User: The target is a sulfurtransferase TusA family protein from an Anaerolineales bacterium.

Target sequence: MTNTPKPDQTIDLTGLRCPNLVIAIIAALRPMRHPQILQVIANDLTAPSNVSAWARQSGHALLEMYEENGRFIFYLQRAQHVSAASPSFNQQEAL

Starting minibinder: NNNNRKRKKEMIEAILRLLRILIADIDDPEFVEAQIRFFKTQFEQSSFDELEKTRRFLEDILGL

Predicted complex (target, then binder):
């Protein structure tokens, strides 16, 4: 049994490269609401660094990231963007 | 050269306009601008052909 978060949605984006990979993640998160979790499957070798960096800039939380069978698995929690008066990024790295 | 740089700049600006549409539901302008800066840096390092594929990808996502 794993301790990974239970995702509300899963998308397989293998074959996509950054920046289109990150754009597809944005599109998938758009209909979701905090605190929902998106699981992303990708195989772009730059995805770990690009997804992590983008998550910090977007306000979405990267709860966990690991590699399995030549693929990267990300768990991203949809941020709540409520107003300009609350601009802090609440980034936590998943372990 | 100059014509290629102009075409690339115009392509990047078109892509960023499409990205703003995609993230328009974010109600915090600081997050919007941070994401635009993140992508602009990536696009400046991309080839024109890669950028054309990205523009078409965004148009498809947006239904344009």
């Amino acid at each position: 049994m794993t301790n990974t978060p239970k995702p509300d949605q899963t998308i397989d984006l293998t074959g996509l490269r950054c920046p289109n990979l990150v754009i597809a993640i944005i599109a998938a998160l758009r209909p979701m609401r905090h605190p929902q979790i998106l699981q992303v499957i990708a195989n772009d070798l730059t995805a770990p660094s690009n997804v992590s960096a983008w998550a910090r800039q977007s306000g979405h939380a990267l709860l966990e990231m690991y590699e399995e069978n030549g693929r990267f698995i990300f768990y991203l929690q949809r941020a709540q963007h409520v107003s300009a008066a609350s601009p802090s990024f609440n980034q936590q790295e998943a372990l | 050269n100059n014509n290629n740089r102009k075409r690339k700049k115009e392509m990047i600006e078109a892509i960023l306009r499409l990205l703003r549409i995609l993230i328009a539901d974010i109600d915090d302008p600081e997050f919007v601008e941070a994401q635009i800066r993140f992508f602009k840096t990536q696009f400046e390092q991309s080839s024109f052909d890669e950028l054309e594929k990205t523009r078409r990808f965004l148009e498809d996502i947006l239904g344009l």

Expert: All structures and binding outcomes here are computed predictions, not measurements.

User: Does p.Glu30Asp + p.Phe38Tyr improve binding over the starting template? In binder helix 2, Glu30 has no steady contact, while Phe38 rests on target Ala53 and Trp54.

Expert: No, predicted binding is far worse, so the template stays. Asp30 makes no steady contact either, and Tyr38 only grazes target Asn50. The added hydroxyl may suit this nonpolar patch poorly, though neither mutation is tested alone.

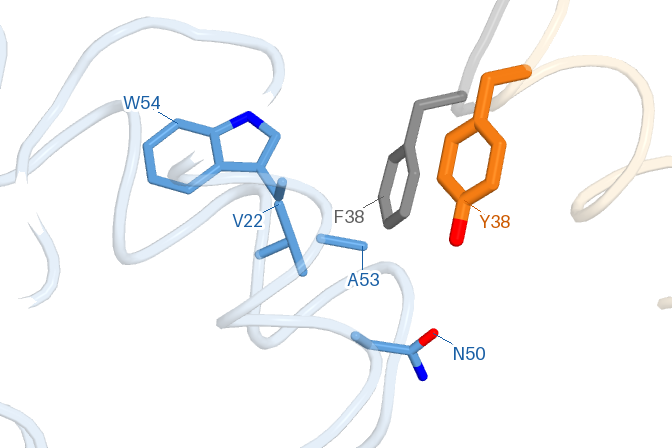
Binder p.Phe38Tyr, old side chain gray and new orange, with target Asn50, Ala53 and Trp54 in blue. Only one of the repeated predictions is pictured each time, with dashes for its possible hydrogen bonds; the text goes by what most predictions agree on, which may be fewer bonds.

User: Imagine p.Phe38Met + p.Lys53Gln, replacing that same ring and a helix 3 lysine that brushes target Asn20. How would affinity compare?

Expert: Predicted affinity is lower. Gln53 still brushes Asn20, but Met38 leaves target Ala53 and Trp54 and scarcely reaches Gln57. Lost aromatic packing is the likely cost.

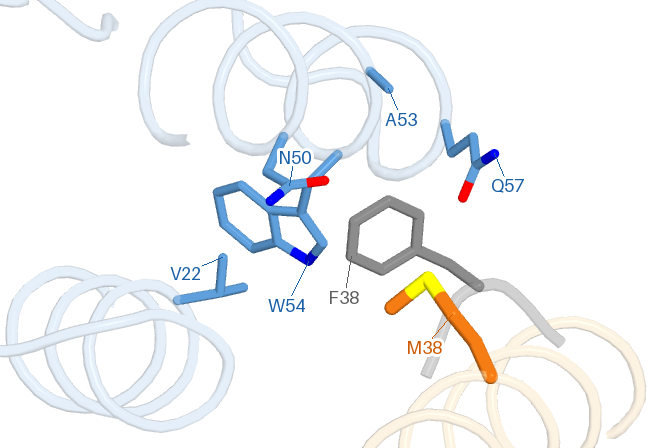
Binder p.Phe38Met with target Ala53, Trp54 and Gln57.

User: Is p.Phe39Tyr predicted to bind more strongly? Binder Phe39, in helix 2, contacts target Pro19, Val22, Ile23 and Ile26.

Expert: No, it is predicted to bind much more weakly. Of those partners, Tyr39 keeps Pro19 and Ile23. This hydrophobic patch probably offers a hydroxyl nothing to replace its hydrogen bonds to water.

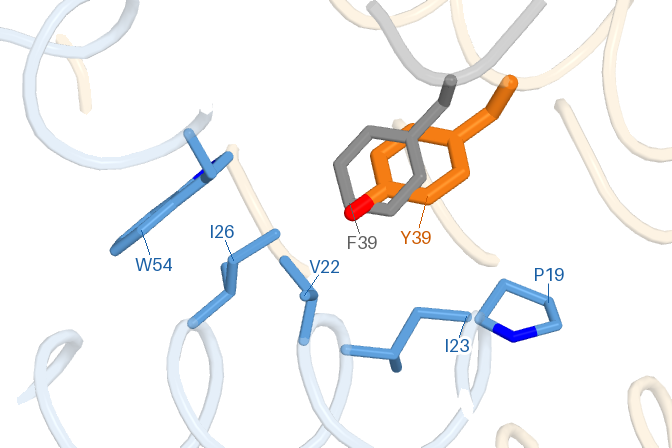
Binder p.Phe39Tyr with target Pro19, Val22, Ile23 and Ile26.

User: In which direction does p.Phe31His push binding? Binder Phe31, in helix 2, lies against target Ser58 and Gly59.

Expert: Upward in the prediction, making this the template. His31 keeps both contacts, binder Asp25 gains a salt bridge to target Arg30, and binder Ile26 meets target Arg30 and Arg78. A smaller, polar ring may fit this loop better, letting its neighbors settle closer.

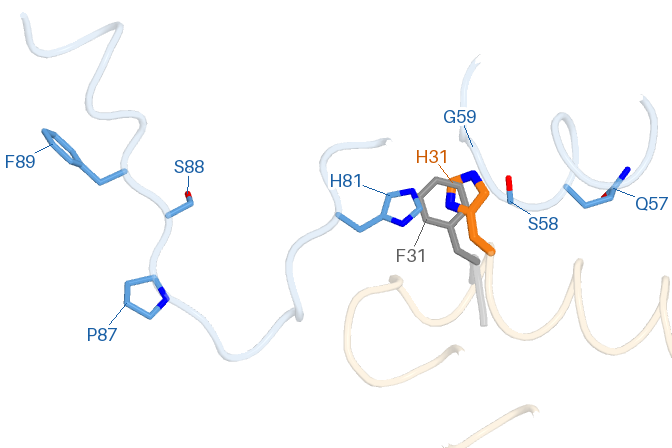
Binder p.Phe31His with target Ser58 and Gly59.

User: Does p.Gln35Arg + p.Phe39Tyr improve binding? Binder Gln35, in helix 2, hydrogen-bonds to target Trp54 and touches Gln57 and Ser58. Binder Phe39 covers its hydrophobic patch and Trp54.

Expert: No, predicted binding falls sharply. Arg35 trades the Trp54 bond for one to the Gln57 backbone, and Tyr39 makes only glancing contacts. Tyrosine is already damaging alone, so arginine's share is unclear.

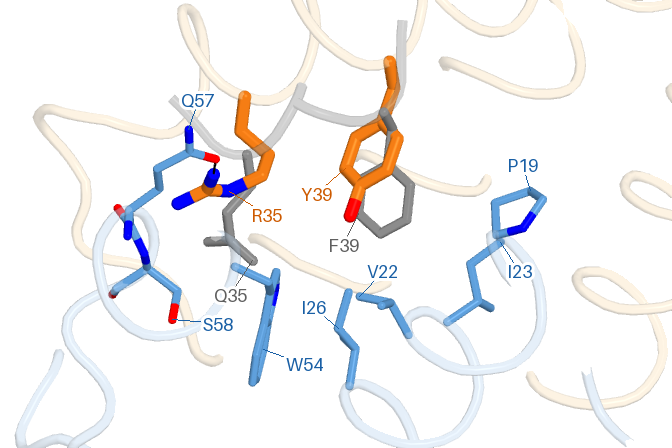
Binder p.Gln35Arg + p.Phe39Tyr with target Val22, Ile26, Trp54 and Gln57.

User: Picture p.Asp25Phe + p.Ile26Val, at the end of binder helix 1. Asp25 pairs with target Arg30, and binder Ile26 touches target Arg30 and Arg78. How would affinity compare?

Expert: Predicted affinity is higher, and both mutations join the template. Phe25 lies against Arg30 without the salt bridge. Val26 keeps the old contacts, adding target His60 and a backbone hydrogen bond to Arg78. Binder Asp27 and Ile61 gain hydrogen bonds to target Gly59 and Arg30, respectively. The helix end may seat more snugly, but neither mutation can be credited alone.

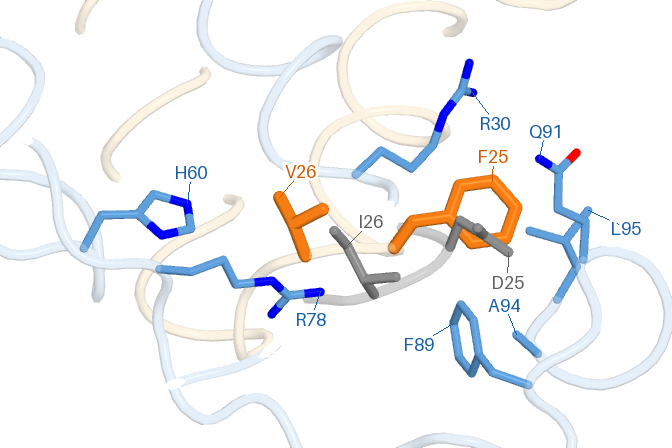
Binder p.Asp25Phe + p.Ile26Val with target Arg30, His60 and Arg78.

User: Is p.Gln35Asp predicted to bind more strongly? The binder's glutamine still bonds to target Trp54 and touches Gln57 and Ser58.

Expert: No, modelled binding is far weaker. Asp35 retains only Ser58. Aspartate is probably too short to reach Trp54, and its charge may be costly to bury.

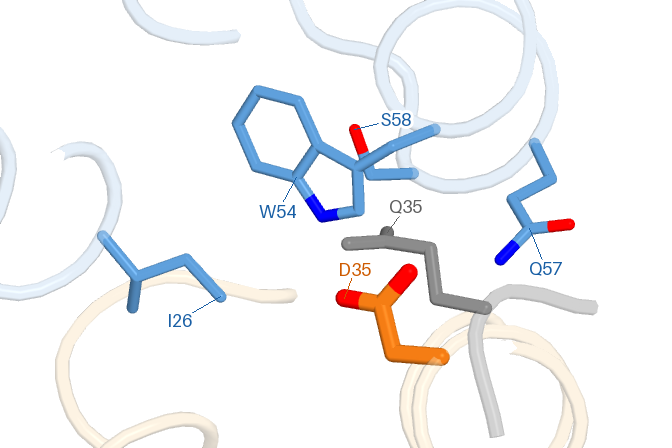
Binder p.Gln35Asp with target Trp54, Gln57 and Ser58.

User: Which way does p.Asn2Pro + p.Asp28Gly push binding? Binder Asn2, in helix 1, has no steady contact, while loop residue Asp28 hydrogen-bonds to target His81.

Expert: Nowhere; predicted binding stays put. Neither new residue holds a target contact, so the lost His81 bond seems dispensable, or offset as binder Val26 reaches target Ile26 and Leu29.

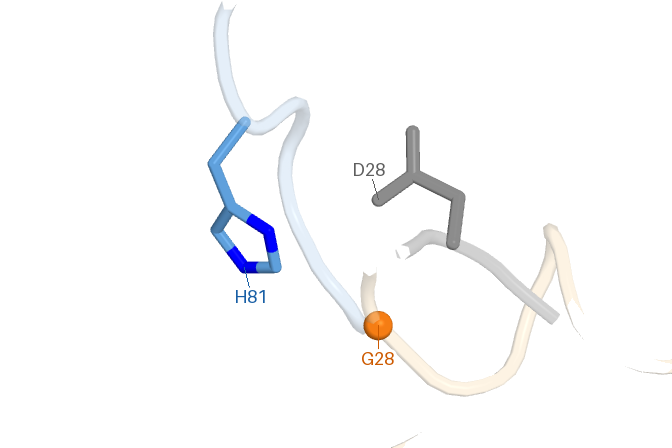
Binder p.Asp28Gly with target His81, the old binder overlaid on the new pose.

User: Does p.Phe57Leu improve binding? Binder Phe57, in helix 3, covers target Asn20, Ile23 and Ala24.

Expert: No, predicted binding stays about the same, and ties leave the template unchanged. Leu57 loses only Ala24, suggesting that a smaller hydrophobic side chain suffices.

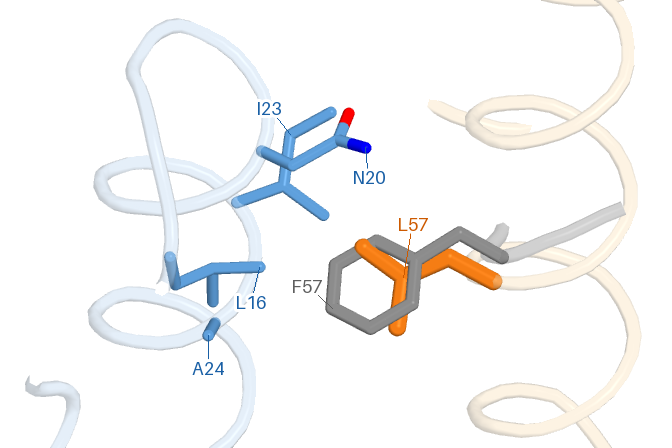
Binder p.Phe57Leu with target Asn20, Ile23 and Ala24.

User: Imagine p.Phe25Glu + p.Asp28Gly, replacing the binder's ring on target Arg30 and its hydrogen bond to target His81. How would affinity compare?

Expert: Predicted affinity is roughly unchanged. Glu25 forms a salt bridge with Arg30, while Gly28 has no steady contact. Charge pairing may substitute for the ring's packing.

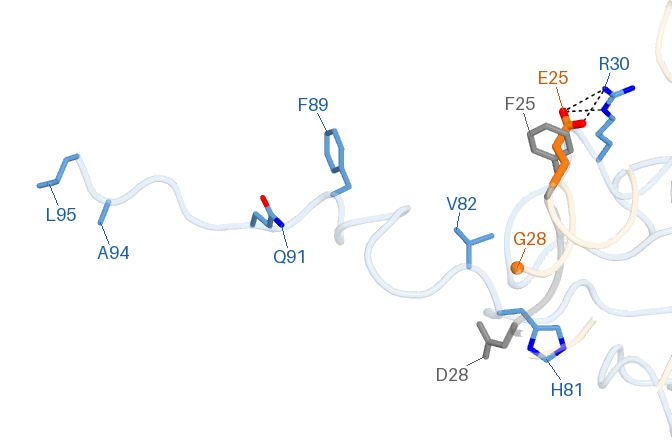
Binder p.Phe25Glu + p.Asp28Gly with target Arg30 and His81.

User: Is p.Phe25Glu + p.His31Met predicted to bind more strongly? Binder Phe25 touches target Arg30, and binder His31 touches target Ser58 and Gly59.

Expert: No, it is predicted to bind more weakly. Glu25 now pairs with target Arg78, Met31 loses Ser58, and binder Val26 loses packing and its backbone bond. Since Glu25 is tolerated in the previous variant, methionine is the likelier cause.

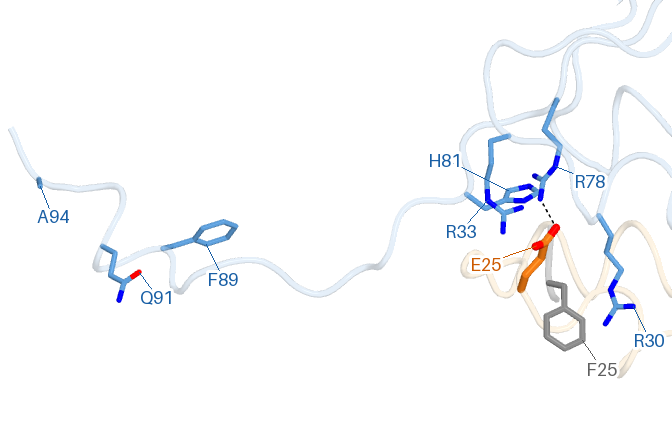
Binder p.Phe25Glu with target Arg30 and Arg78.

User: In which direction does p.Ser46Gln push binding? This binder loop serine has no steady target contact.

Expert: Neither way, by prediction. Gln46 reaches target Pro19, but such a peripheral contact apparently adds little.

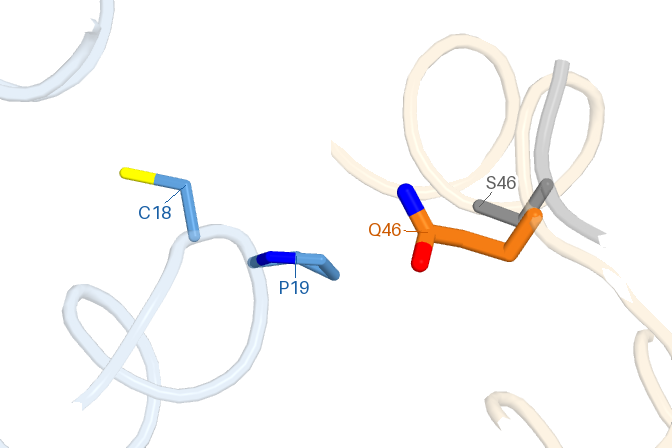
Binder p.Ser46Gln with target Cys18 and Pro19.

User: Does p.Gln42Leu improve binding? Binder Gln42, in helix 2, hydrogen-bonds to target Asn50.

Expert: No, computed binding is about the same. Leu42 rests against target Pro19 and Asn50, so nonpolar contact may compensate for the lost bond.

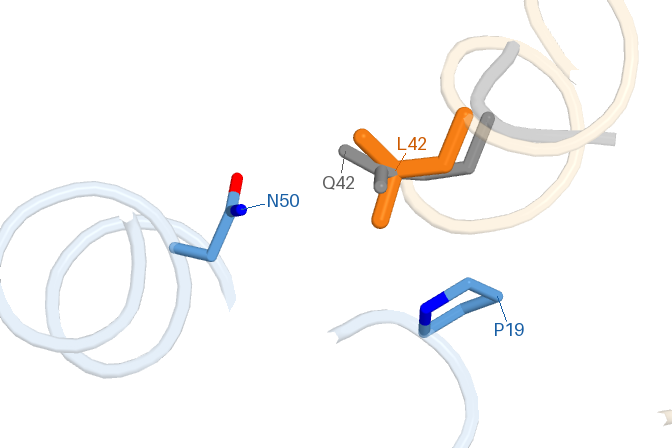
Binder p.Gln42Leu with target Pro19 and Asn50.

User: Suppose p.Ser46Gln + p.Phe57Leu come together. Binder Ser46 lacks a steady partner, and Phe57 covers target Asn20, Ile23 and Ala24. How would affinity compare?

Expert: Expected affinity is comparable. Gln46 only skims target Pro19, and Leu57 again gives up Ala24. Each is neutral alone, and they seem to gain nothing from each other.

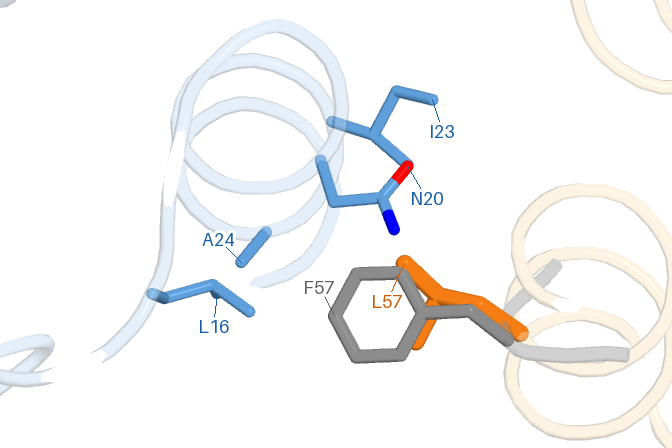
Binder p.Phe57Leu with target Leu16, Asn20, Ile23 and Ala24.

User: Is p.Phe25Gln, replacing the binder's ring against target Arg30, predicted to bind more strongly?

Expert: No, the prediction is comparable. Gln25 lies along Arg30 and hydrogen-bonds to it. Arginine offers both a packing surface and hydrogen-bond donors, which may explain this position's tolerance.

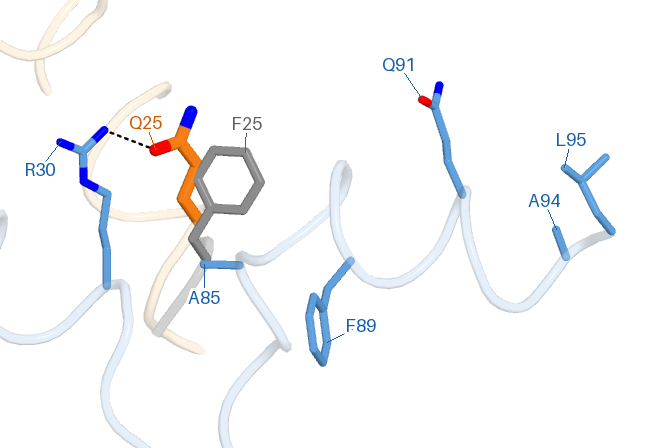
Binder p.Phe25Gln with target Arg30.

User: Which way does p.His31Met + p.Phe57Leu push binding? Binder His31 meets target Ser58 and Gly59, and binder Phe57 meets target Asn20, Ile23 and Ala24.

Expert: Downward in the prediction. Met31 loses Ser58, Leu57 loses Ala24, and binder Val26 slips off target Arg30 and His60. Leu57 alone is neutral, which points to methionine, perhaps too flexible to seat against the loop as histidine does.

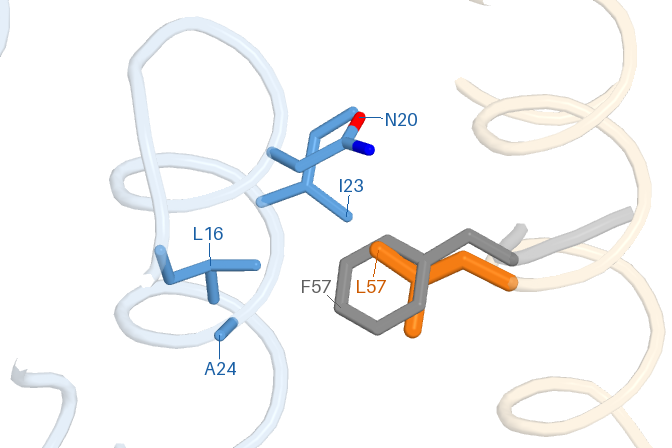
Binder p.Phe57Leu beside target Asn20, Ile23 and Ala24.

User: Does p.Ile21Val + p.Leu22Phe improve binding? In binder helix 1, Ile21 has no steady contact, while Leu22 sits against target Ile26 and Arg30.

Expert: No, predicted binding is far worse. Val21 stays off the target, Phe22 exchanges Arg30 for target Ala27, and binder Asp27 and His31 lose target Gly59. The bulkier ring may displace this region, though valine could also disturb the binder's own packing.

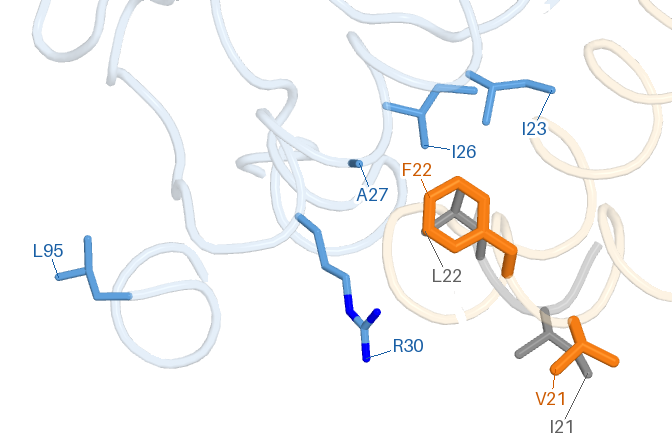
Binder p.Ile21Val + p.Leu22Phe with target Ile26, Ala27 and Arg30.

User: Imagine p.Asp27Phe. This binder loop aspartate hydrogen-bonds to the backbone of target Gly59 and, through its own backbone, to target His81. How would affinity compare?

Expert: Predicted affinity is much lower. Phe27 leans on target Ser58 and His60 but makes neither bond. Packing apparently cannot replace this small polar anchor.

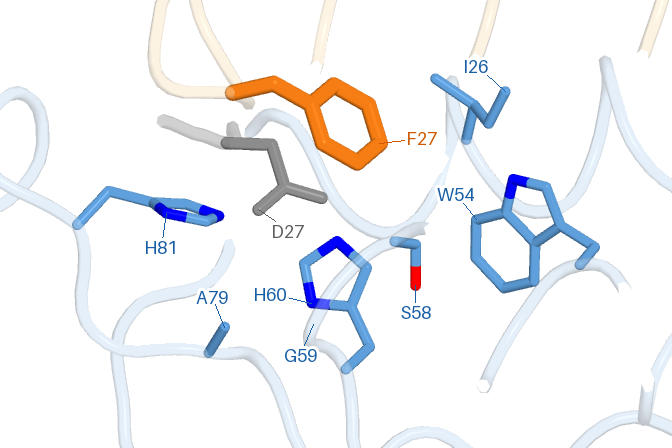
Binder p.Asp27Phe with target Ser58, Gly59, His60 and His81.

User: Is p.Leu19Val + p.Ile61Phe predicted to bind more strongly? Binder Leu19, in helix 1, touches target Ile23. Binder Ile61, in helix 3, touches target Ala27 and bonds through its backbone to Arg30.

Expert: No, modelled binding is weaker. Val19 loses contact, while Phe61 spreads over target Ile23, Ala24 and Ala27 without the Arg30 bond. Valine may be too short or phenylalanine too bulky; this variant cannot separate them.

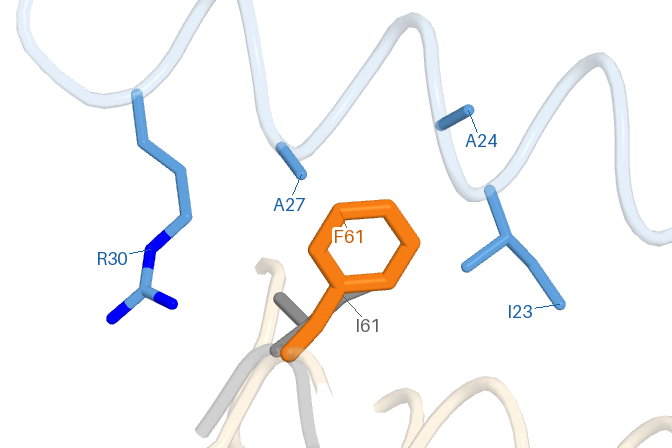
Binder p.Ile61Phe with target Ile23, Ala24, Ala27 and Arg30.

User: Which design comes out best, and what does this target want?

Expert: The best carries p.Asp25Phe + p.Ile26Val + p.Phe31His. It is predicted to bind far better than the start, with a confidently modelled interface.

Final sequence: NNNNRKRKKEMIEAILRLLRILIAFVDDPEHVEAQIRFFKTQFEQSSFDELEKTRRFLEDILGL

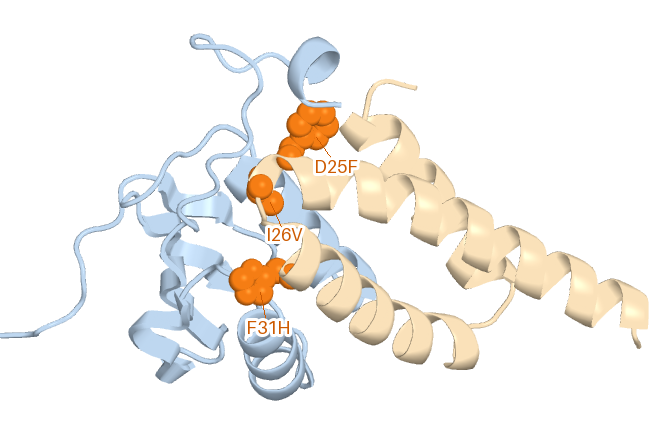
The final complex, target pale blue and binder pale orange, with side chains that differ from the start as orange spheres.

The predictions favor phenylalanine at binder positions 38 and 39, against target Trp54 and the hydrophobic patch from Pro19 to Ile26, with binder Gln35 hydrogen-bonding to Trp54. Near the target's loops, they favor binder His31, Asp27 and probably Val26. They also support keeping the binder's aliphatic Leu19, Leu22 and Ile61, though that evidence comes from paired mutations.

Binder positions 25, 28, 42, 46 and 57 tolerate the alternatives tried on the final template without predicted gain. The changes to avoid are tyrosine at 39, aspartate at 35 and phenylalanine at 27, and probably also methionine at 31, tyrosine or methionine at 38, and a bulky ring at 22.